A tyrosine sat in a loop beside a methionine and a second tyrosine, with a helix bearing leucines, an alanine and an arginine nearby. This was the site on our target, the EIIA component of the ascorbate-specific PTS system from Erysipelothrix sp.

The target sequence: MFEIVKAKHIQILDRVDSWESAVKLAAEPLLKGDYIEPRYVDAIFENTKKMGPYYVLAHNIAMPHAGVDDGVLKQQVSLLILKEPIKFSEDGFEVRLVFLLAATDNHSHLETLRHLANVFSDDAMIDALIASDDVQTAASLLNNH

The starting design, a helical minibinder of 88 residues: MSEEARRIIRSGFGGALESEEALERKLRKLRKAGVPDEPLEFWLEYPSHMEEEVKGDSPEARRKRSSYRKIAKFLKELLREQRRRRRR

Computed backbone of the complex, before any changes:
């Protein structure tokens, strides 16, 4: 069974000050676990400045990431769930689910997107994740389909 | 990258899935806007997976799958064109 996100890499917070803070917070479990280096977070910020927040594809969901050579040590995903939404741009979607993606090669990146697409195609699943108050419950929702 | 390209990137594809006309307008704007390869490469993977994961046989589900398929085809062609231009 492919485990999309470990419970210890999920955080549920009421609010954060900005999308930059959200990315930093989402990165913390992956930094502590040696899945990414600090320069990976810098690369996400630089890519966002250069190209805009192209990884905000739908209402509620952002998938920040950078390149496979930008400091990924091991493949992993973290999730930050926000009760109060943020925006990655003034005219962009409200975001409550921040999936930070770290992939060691382009194939791993695609497999991660494939698994997440199954979750994102289910509006009830998205609503349940947003309503979660318990990281173990959120992990079960994601990892059990 | 143009201001229109930045606006298109920021807005995603959400509204474009509401009608075929809105989708076609957005794709035409995207071609003209000069969006870099990296966002296009990421976007190409998302609609391909979303088409496979849309479930059910409702009219809405069929339209979503059709729209994702059209987006994926367009992005593949656009990436090919942009790469070809850079080789000249």
């Amino acid at each position: 069974m492919f485990e999309i996100v470990k419970a210890k890499h999920i955080q549920i917070l009421d609010r954060v000050d900005s999308w930059e803070s959200a990315v930093k917070l989402a990165a913390e479990p992956l930094l502590k676990g040696d899945y990414i280096e600090p320069r990976y977070v810098d690369a996400i910020f630089e890519n966002t400045k250069k190209m805009g927040p192209y990884y905000v594809l739908a209402h509620n969901i952002a998938m920040p990431h950078a390149g496979v050579d930008d400091g990924v040590l091991k493949q992993q995903v973290s999730l930050l769930i926000l009760k109060e939404p943020i925006k990655f741009s003034e005219d962009g979607f409200e975001v409550r689910l921040v999936f930070l993606l770290a992939a060691t090669d382009n194939h791993s990146h695609l497999e991660t997107l494939r698994h997440l697409a199954n979750v994102f195609s289910d509006d009830a699943m998205i609503d349940a994740l947003i309503a979660s108050d318990d990281v173990q419950t959120a992990a079960s929702l994601l990892n059990n389909h | 990258m143009s201001e229109e390209a930045r606006r298109i990137i920021r807005s995603g594809f959400g509204g474009a899935l509401e009608s075929e006309e809105a989708l076609e307008r957005k794709l035409r704007k995207l071609r003209k806007a000069g969006v870099p390869d990296e966002p296009l490469e990421f976007w190409l993977e998302y609609p391909s997976h979303m088409e496979e994961e849309v479930k059910g046989d409702s009219p809405e589900a069929r339209r979503k799958r059709s729209s994702y398929r059209k987006i994926a085809k367009f992005l593949k062609e656009l990436l090919r064109e942009q790469r070809r231009r850079r080789r000249r």

Structures and outcomes were computed, not measured, with each swap's effect inferred from how favorable the predicted interface looked. Every step was made on, and compared with, the working design, meaning the best one so far. Swaps always refer to the binder.

The first step put E38F, F42M and E53S into helix 3. The starting design had no reliable placement on the target, so the old residues had no contacts to assign. Predicted binding was reduced. The variant could not be placed reliably either, which left no structural explanation.

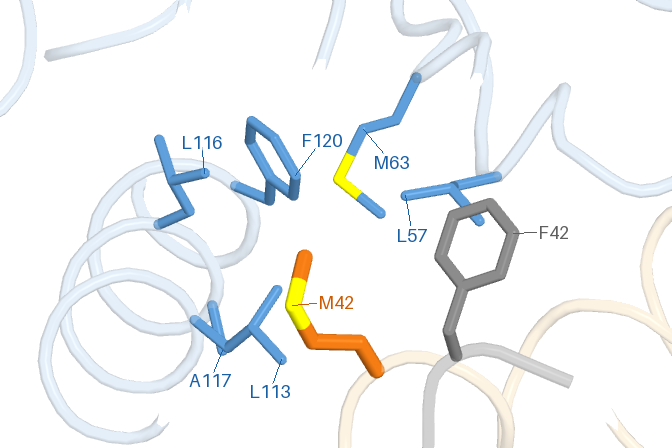
F42M near target L57, M63, L113 and F120, with the old binder laid onto the new pose; the old side chain is gray, the new one orange and target residues blue. In every panel, a dashed line is a polar contact in that particular model; a bond that most other predictions lack is treated as absent in the text.

Next, P39K replaced a helix 3 proline whose partners were likewise unknown. The variant came out behind in the prediction. Its position remained uncertain, and the starting sequence stayed in use.

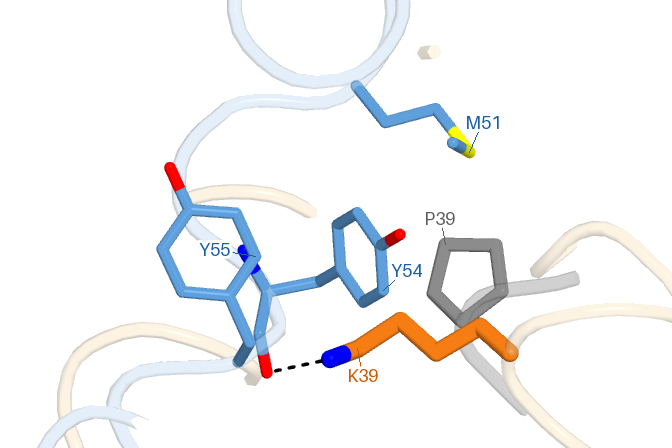
P39K with target M51, Y54 and Y55.

G14K gave a side chain to a glycine in the loop after helix 1, again with no established contacts. Computed binding went up, and the swap was kept. The binder now had a defined pose, with K14 hydrogen bonding to the backbone of target G92 and lying against F93. Lysine probably suited this spot because its hydrocarbon stem can cover a ring while its amine reaches a carbonyl.

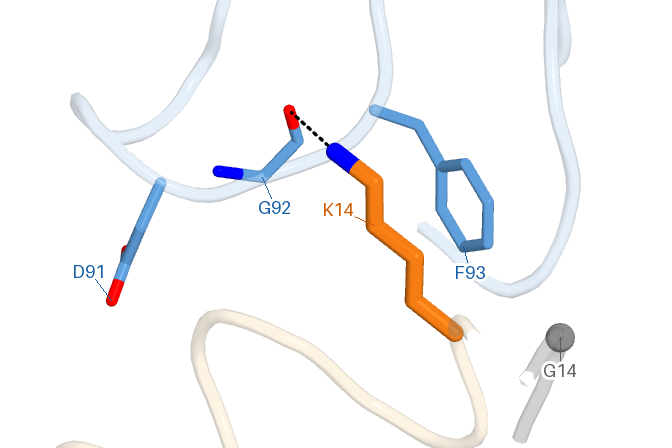
G14K with target D91, G92 and F93.

M1S, R10K and Y46H came together. Binder M1 had rested on target M51, R10 had touched target S89 and formed a salt bridge with D91, and Y46 had lain against target L57. The predicted effect was negative. The pose became uncertain again, perhaps from lost nonpolar surface or the lost reach of arginine, though no single swap could be blamed.

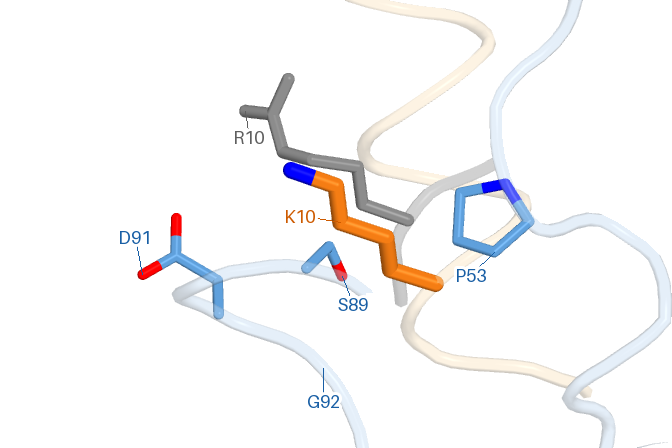
R10K among target P53, S89, D91 and G92.

S11Q lengthened a helix 1 serine that had only grazed target D91 and F93. Predicted binding improved, and Q11 joined the working design. The glutamine lay against target D91 and hydrogen bonded to it, suggesting that the extra length brought a donor within reach of the aspartate.

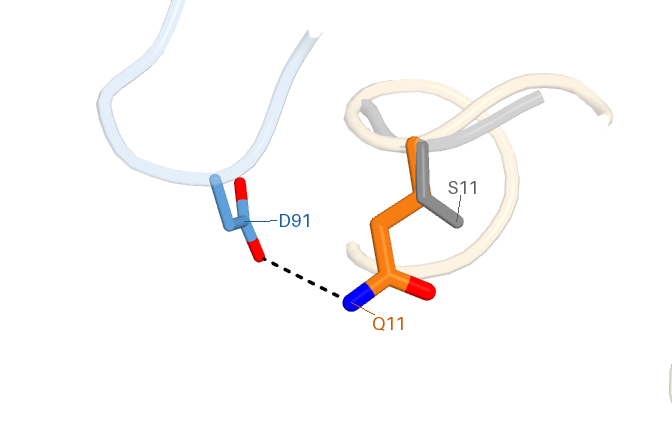
S11Q beside target D91.

In helix 3, E53F replaced a glutamate that had contacted target A117 and N118, with a hydrogen bond to the latter. This variant came out ahead in the prediction and was carried forward. F53 covered target R114, A117 and N118, and a hydrogen bond involving backbone linked it to S121, while binder Y46 lost touch with target F120. A broad ring against the target helix was apparently worth more than the old polar contact.

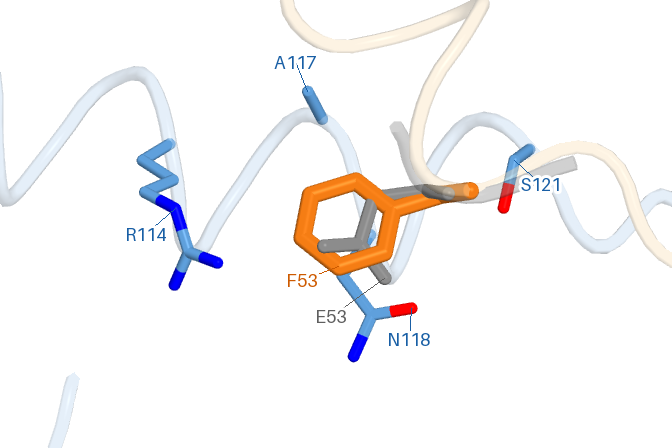
E53F with target R114, A117, N118 and S121.

The next step combined R6L, I9L, R10Q and E52P. Binder R6 had brushed target K49 and K50, I9 had lain along target M51 through Y54, R10 had engaged target S89 and D91, and E52 had formed a salt bridge with target R114. Predicted binding was essentially unchanged, and the swaps were not kept. The pose shifted: L6 met target Y54, and Q10 touched target F93 and hydrogen bonded to the V56 backbone, while L9 and P52 had no stable partners. The gains may simply have offset the losses.

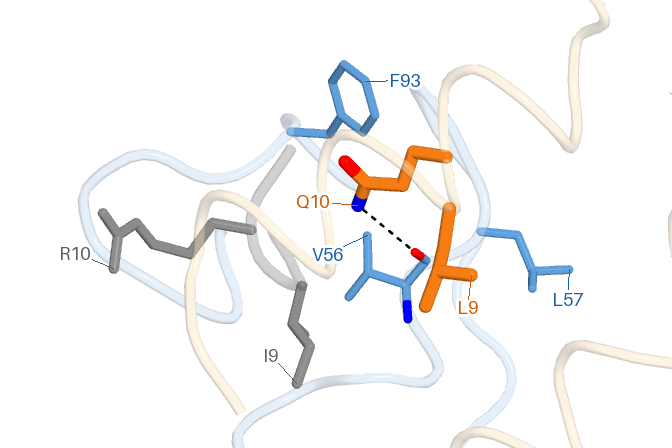
R10Q and I9L with target V56, L57 and F93, the old binder laid onto the new pose.

H49L, V54T, E60R and F74L followed. Binder H49 had sat against target L113, R114 and A117, V54 had skimmed target S121, and E60 and F74 in helix 4 had made no lasting contact. The predicted effect was positive, so all four were retained. L49 and T54 kept their predecessors' neighbors, and R60 and L74 stayed off the interface. Binder Y46 regained target F120, while F42 and E45 lost target L113. Leucine plausibly matched this largely nonpolar patch better than histidine, but its contribution was not isolated.

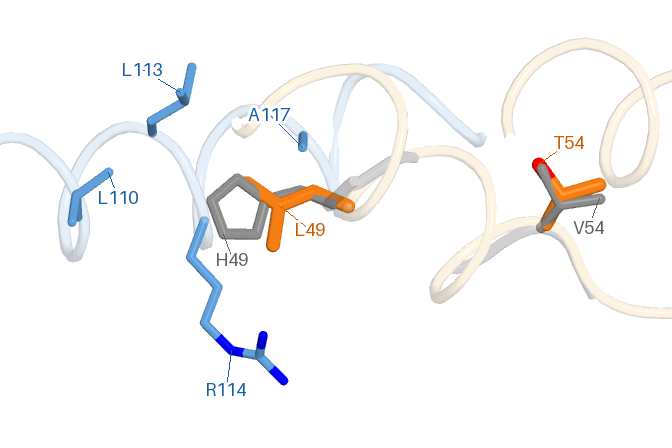
H49L and V54T, with target L110, L113, R114 and A117.

Then came I8V, E38R and F42L. Binder I8 had no regular partner, E38 had touched target M51, and F42 had nestled among target Y54, Y55, L57, M63, H65 and H109. Computed binding went down sharply. V8 remained out of contact and R38 stayed on target M51, but L42 reached only target Y54. A new salt bridge from binder K64 to target D123 appeared too. Poorer filling around position 42 may have contributed in this particular combination.

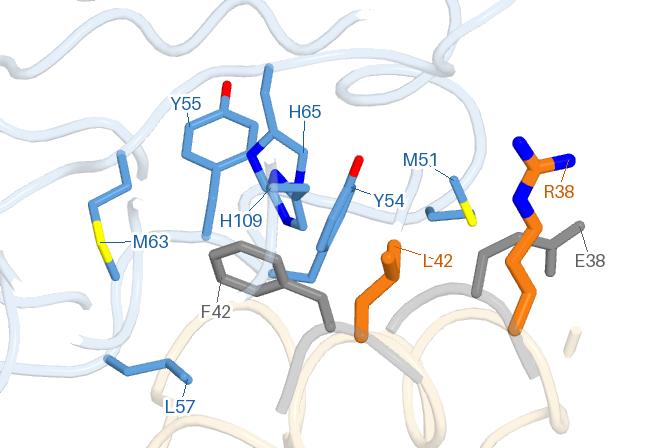
F42L and E38R with target M51, Y54, Y55, L57, M63, H65 and H109.

Another step made R10Q, F13L, M50H and F53D. Binder R10 had held target S89 and D91, and F13 had lightly touched target F93. Along the target helix, binder M50 had covered A117, F120 and S121, and binder F53 had covered R114, A117 and N118. The variant was expected to be a far weaker binder. No dependable pose remained. Putting polar groups at 50 and 53 was a plausible cause, as was losing the R10 salt bridge.

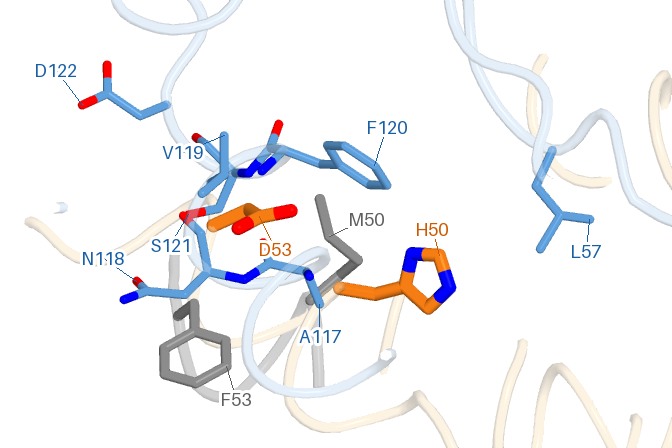
F53D and M50H near target A117, N118, F120 and S121, the variant laid onto the earlier design's pose.

E38R was then tried alone, replacing the glutamate that leaned on target M51. Predicted binding was greatly reduced. R38 reached target M51 and Y54, binder F13 gained target L57, and binder P36 gained target M51. Helix 1, however, lost the contact from I9 to target P53 and the hydrogen bonds from R10 and Q11 to target S89 and D91. In this background, the cost seemed to arise away from the swap itself.

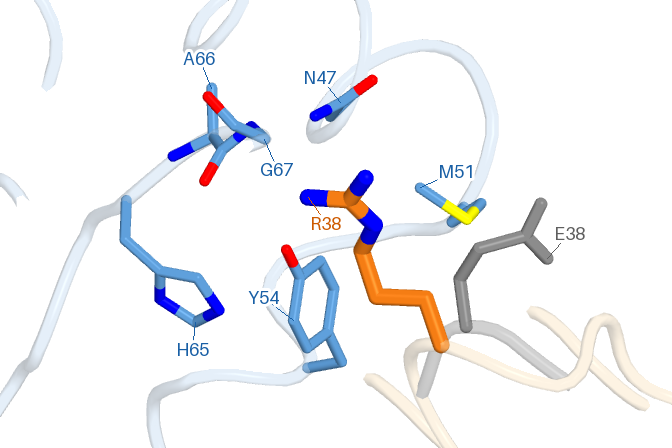
E38R with target N47, M51, Y54 and H65.

E38R and F42L returned, now with P47A. As before, E38 had touched target M51 and F42 had occupied the pocket around target Y55 and H65, while P47 had no persistent contact. Computed binding went up, and all three entered the working design. R38 lay on target M51 and Y54, and L42 contacted target Y54, Y55, L57 and H65. Binder E45 recovered target L113, and W43 lost target L57.

Compared with the earlier E38R and F42L combination, this one kept I8 and lacked the proline within helix 3. Proline disrupts helical hydrogen bonding, so alanine may have let the helix seat R38 and L42 better. That remained an inference, since P47A was never tried alone.

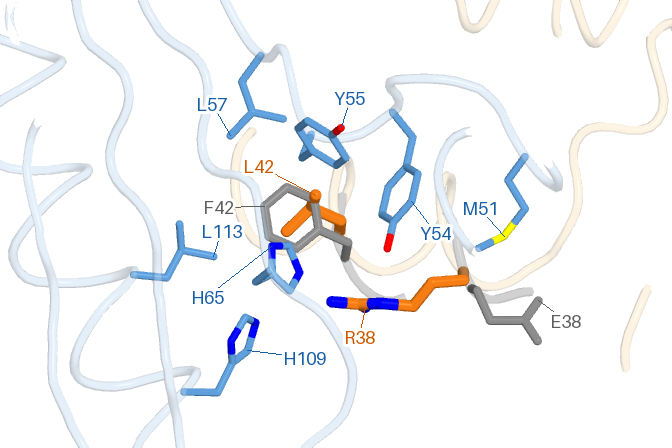
F42L and E38R with target M51, Y54, Y55, L57, H65 and L113.

R7Q, L49V and E52D each shortened a side chain. Binder R7 had just reached target D91, L49 had rested on target L113, R114 and A117, and E52 had paired with that R114. Computed binding stayed about level, and the working design stood. Q7 still grazed target D91, V49 kept target L113 and A117, and D52 no longer made the salt bridge. Binder E45 and M50 lost target L113 and A117, respectively. The ion pair thus seemed dispensable, and a smaller nonpolar residue tolerable at 49.

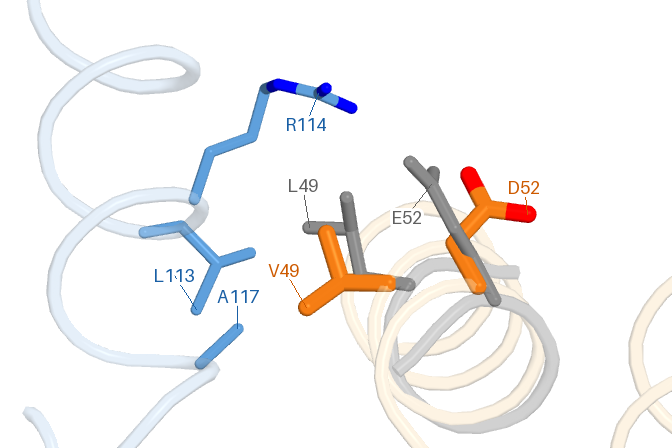
L49V and E52D facing target L113, R114 and A117.

K14V, L42H, L49D and F53H spanned the interface. Binder K14 had engaged target G92 and F93, close to the like charge of K87, L42 had sat by the target's paired tyrosines, and L49 and F53 had shared target R114 and A117. The variant fell far behind in the prediction. V14 only brushed target L57, H42 kept the leucine's neighbors, and D49 and H53 hydrogen bonded to the target helix. Binder Q11 lost its hydrogen bond and E52 its salt bridge. The new bonds may not have repaid the cost of stripping water from polar groups, and losing K14 probably added to the damage.

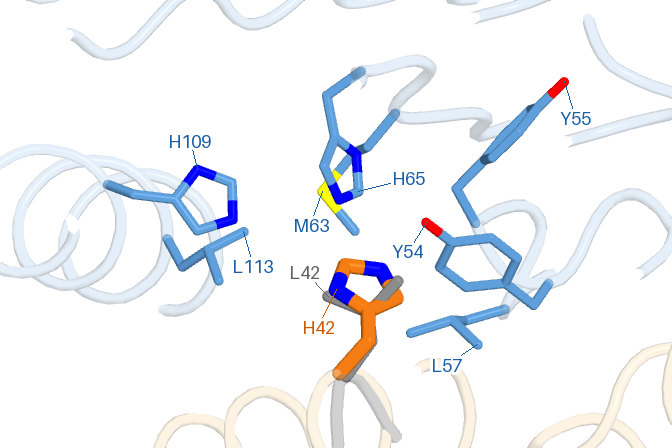
L42H among target Y54, Y55, L57 and H65.

R6Y, R38F and Y46E were tried next. Binder R6 had skirted target K49 and K50, R38 had covered target M51 and Y54, and Y46 had spanned target L57 and F120. The predicted effect was strongly negative. The binder could no longer be placed with confidence. A carboxylate between leucine and phenylalanine was a likely liability, although either new aromatic residue could have contributed.

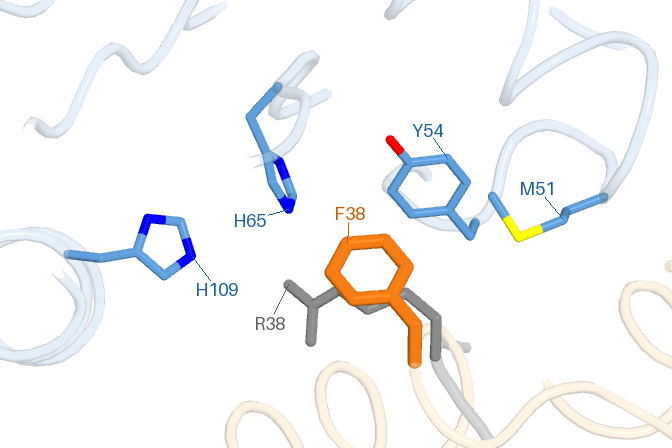
R38F with target M51, Y54, H65 and H109.

K14G, R38K and P39A altered the lysine lying on target G92 and F93 and two residues that both contacted target M51 and Y54. Predicted binding dropped steeply. G14 made only glancing contact with target L57 and F93, K38 had no consistent partner, and A39 kept just target Y54, although binder P36 picked up target M51. The result fitted the earlier benefit of G14K, but thinner contact at 38 and 39 may also have mattered.

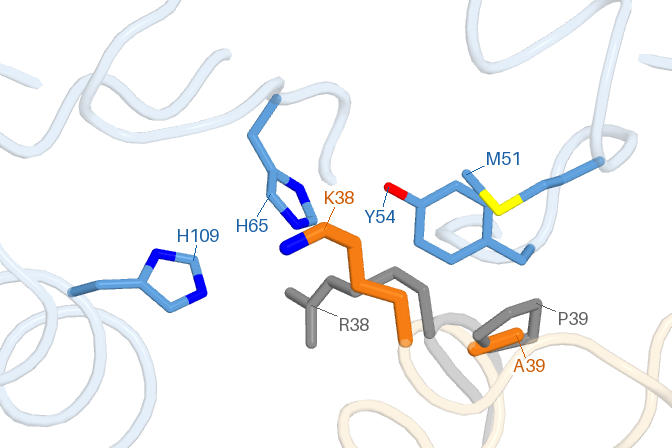
R38K and P39A with target M51, Y54, H65 and H109.

E45V replaced a helix 3 glutamate lying against target L110 and L113. There was little change in predicted binding, and the swap was not adopted. V45 touched only target L110, so its greater hydrophobicity may have been offset by its shorter reach.

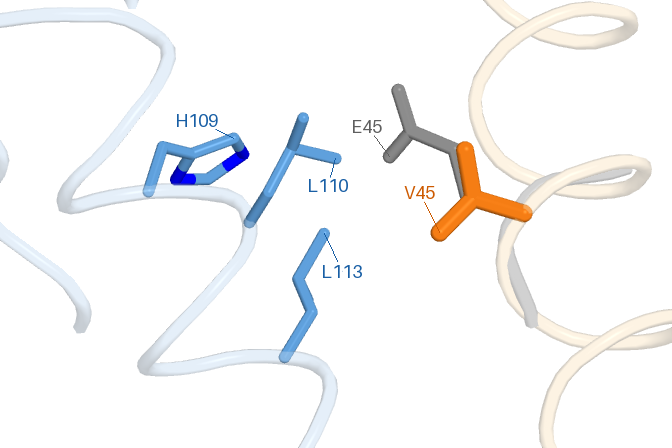
E45V beside target H109, L110 and L113.

The best design overall carried S11Q, G14K, E38R, F42L, P47A, H49L, E53F, V54T, E60R and F74L. It had a confidently modelled interface and was expected to be a far stronger binder than the start.

Its sequence: MSEEARRIIRQGFKGALESEEALERKLRKLRKAGVPDRPLELWLEYASLMEEFTKGDSPRARRKRSSYRKIAKLLKELLREQRRRRRR

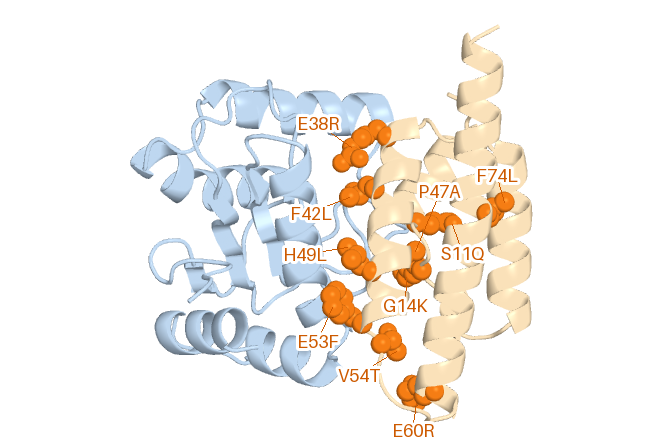
The whole final complex, with the target pale blue, the binder pale orange and side chains that differ from the start as orange spheres.

Taken together, the predictions favored a largely nonpolar face on binder helix 3, running from the target's Y54 loop to its helix around A117. At one end, binder R38 and P39 covered target M51 and Y54, W43 hydrogen bonded to the target Y54 backbone, and L42 sat by target Y55, L57 and H65. R38 and L42 were favored only together with alanine in place of proline at 47. Farther along, the preferred binder residues were tyrosine at 46, an aliphatic side chain at 49, methionine at 50 and phenylalanine at 53. Binder positions 45 and 52 appeared more forgiving.

On helix 1 and its following loop, the predictions favored long polar side chains: lysine at 14 for target G92 and F93, and glutamine at 11 for target D91. Like F53, each was supported by a single swap. Binder R10 added a salt bridge to target D91 and I9 lay along the Y54 loop, though a shifted pose did about as well without them. The changes to avoid, judging mostly from combined swaps, were shortening binder K14 and putting histidine or acidic residues at binder positions 42, 46, 49, 50 and 53, even where the model gave them new hydrogen bonds.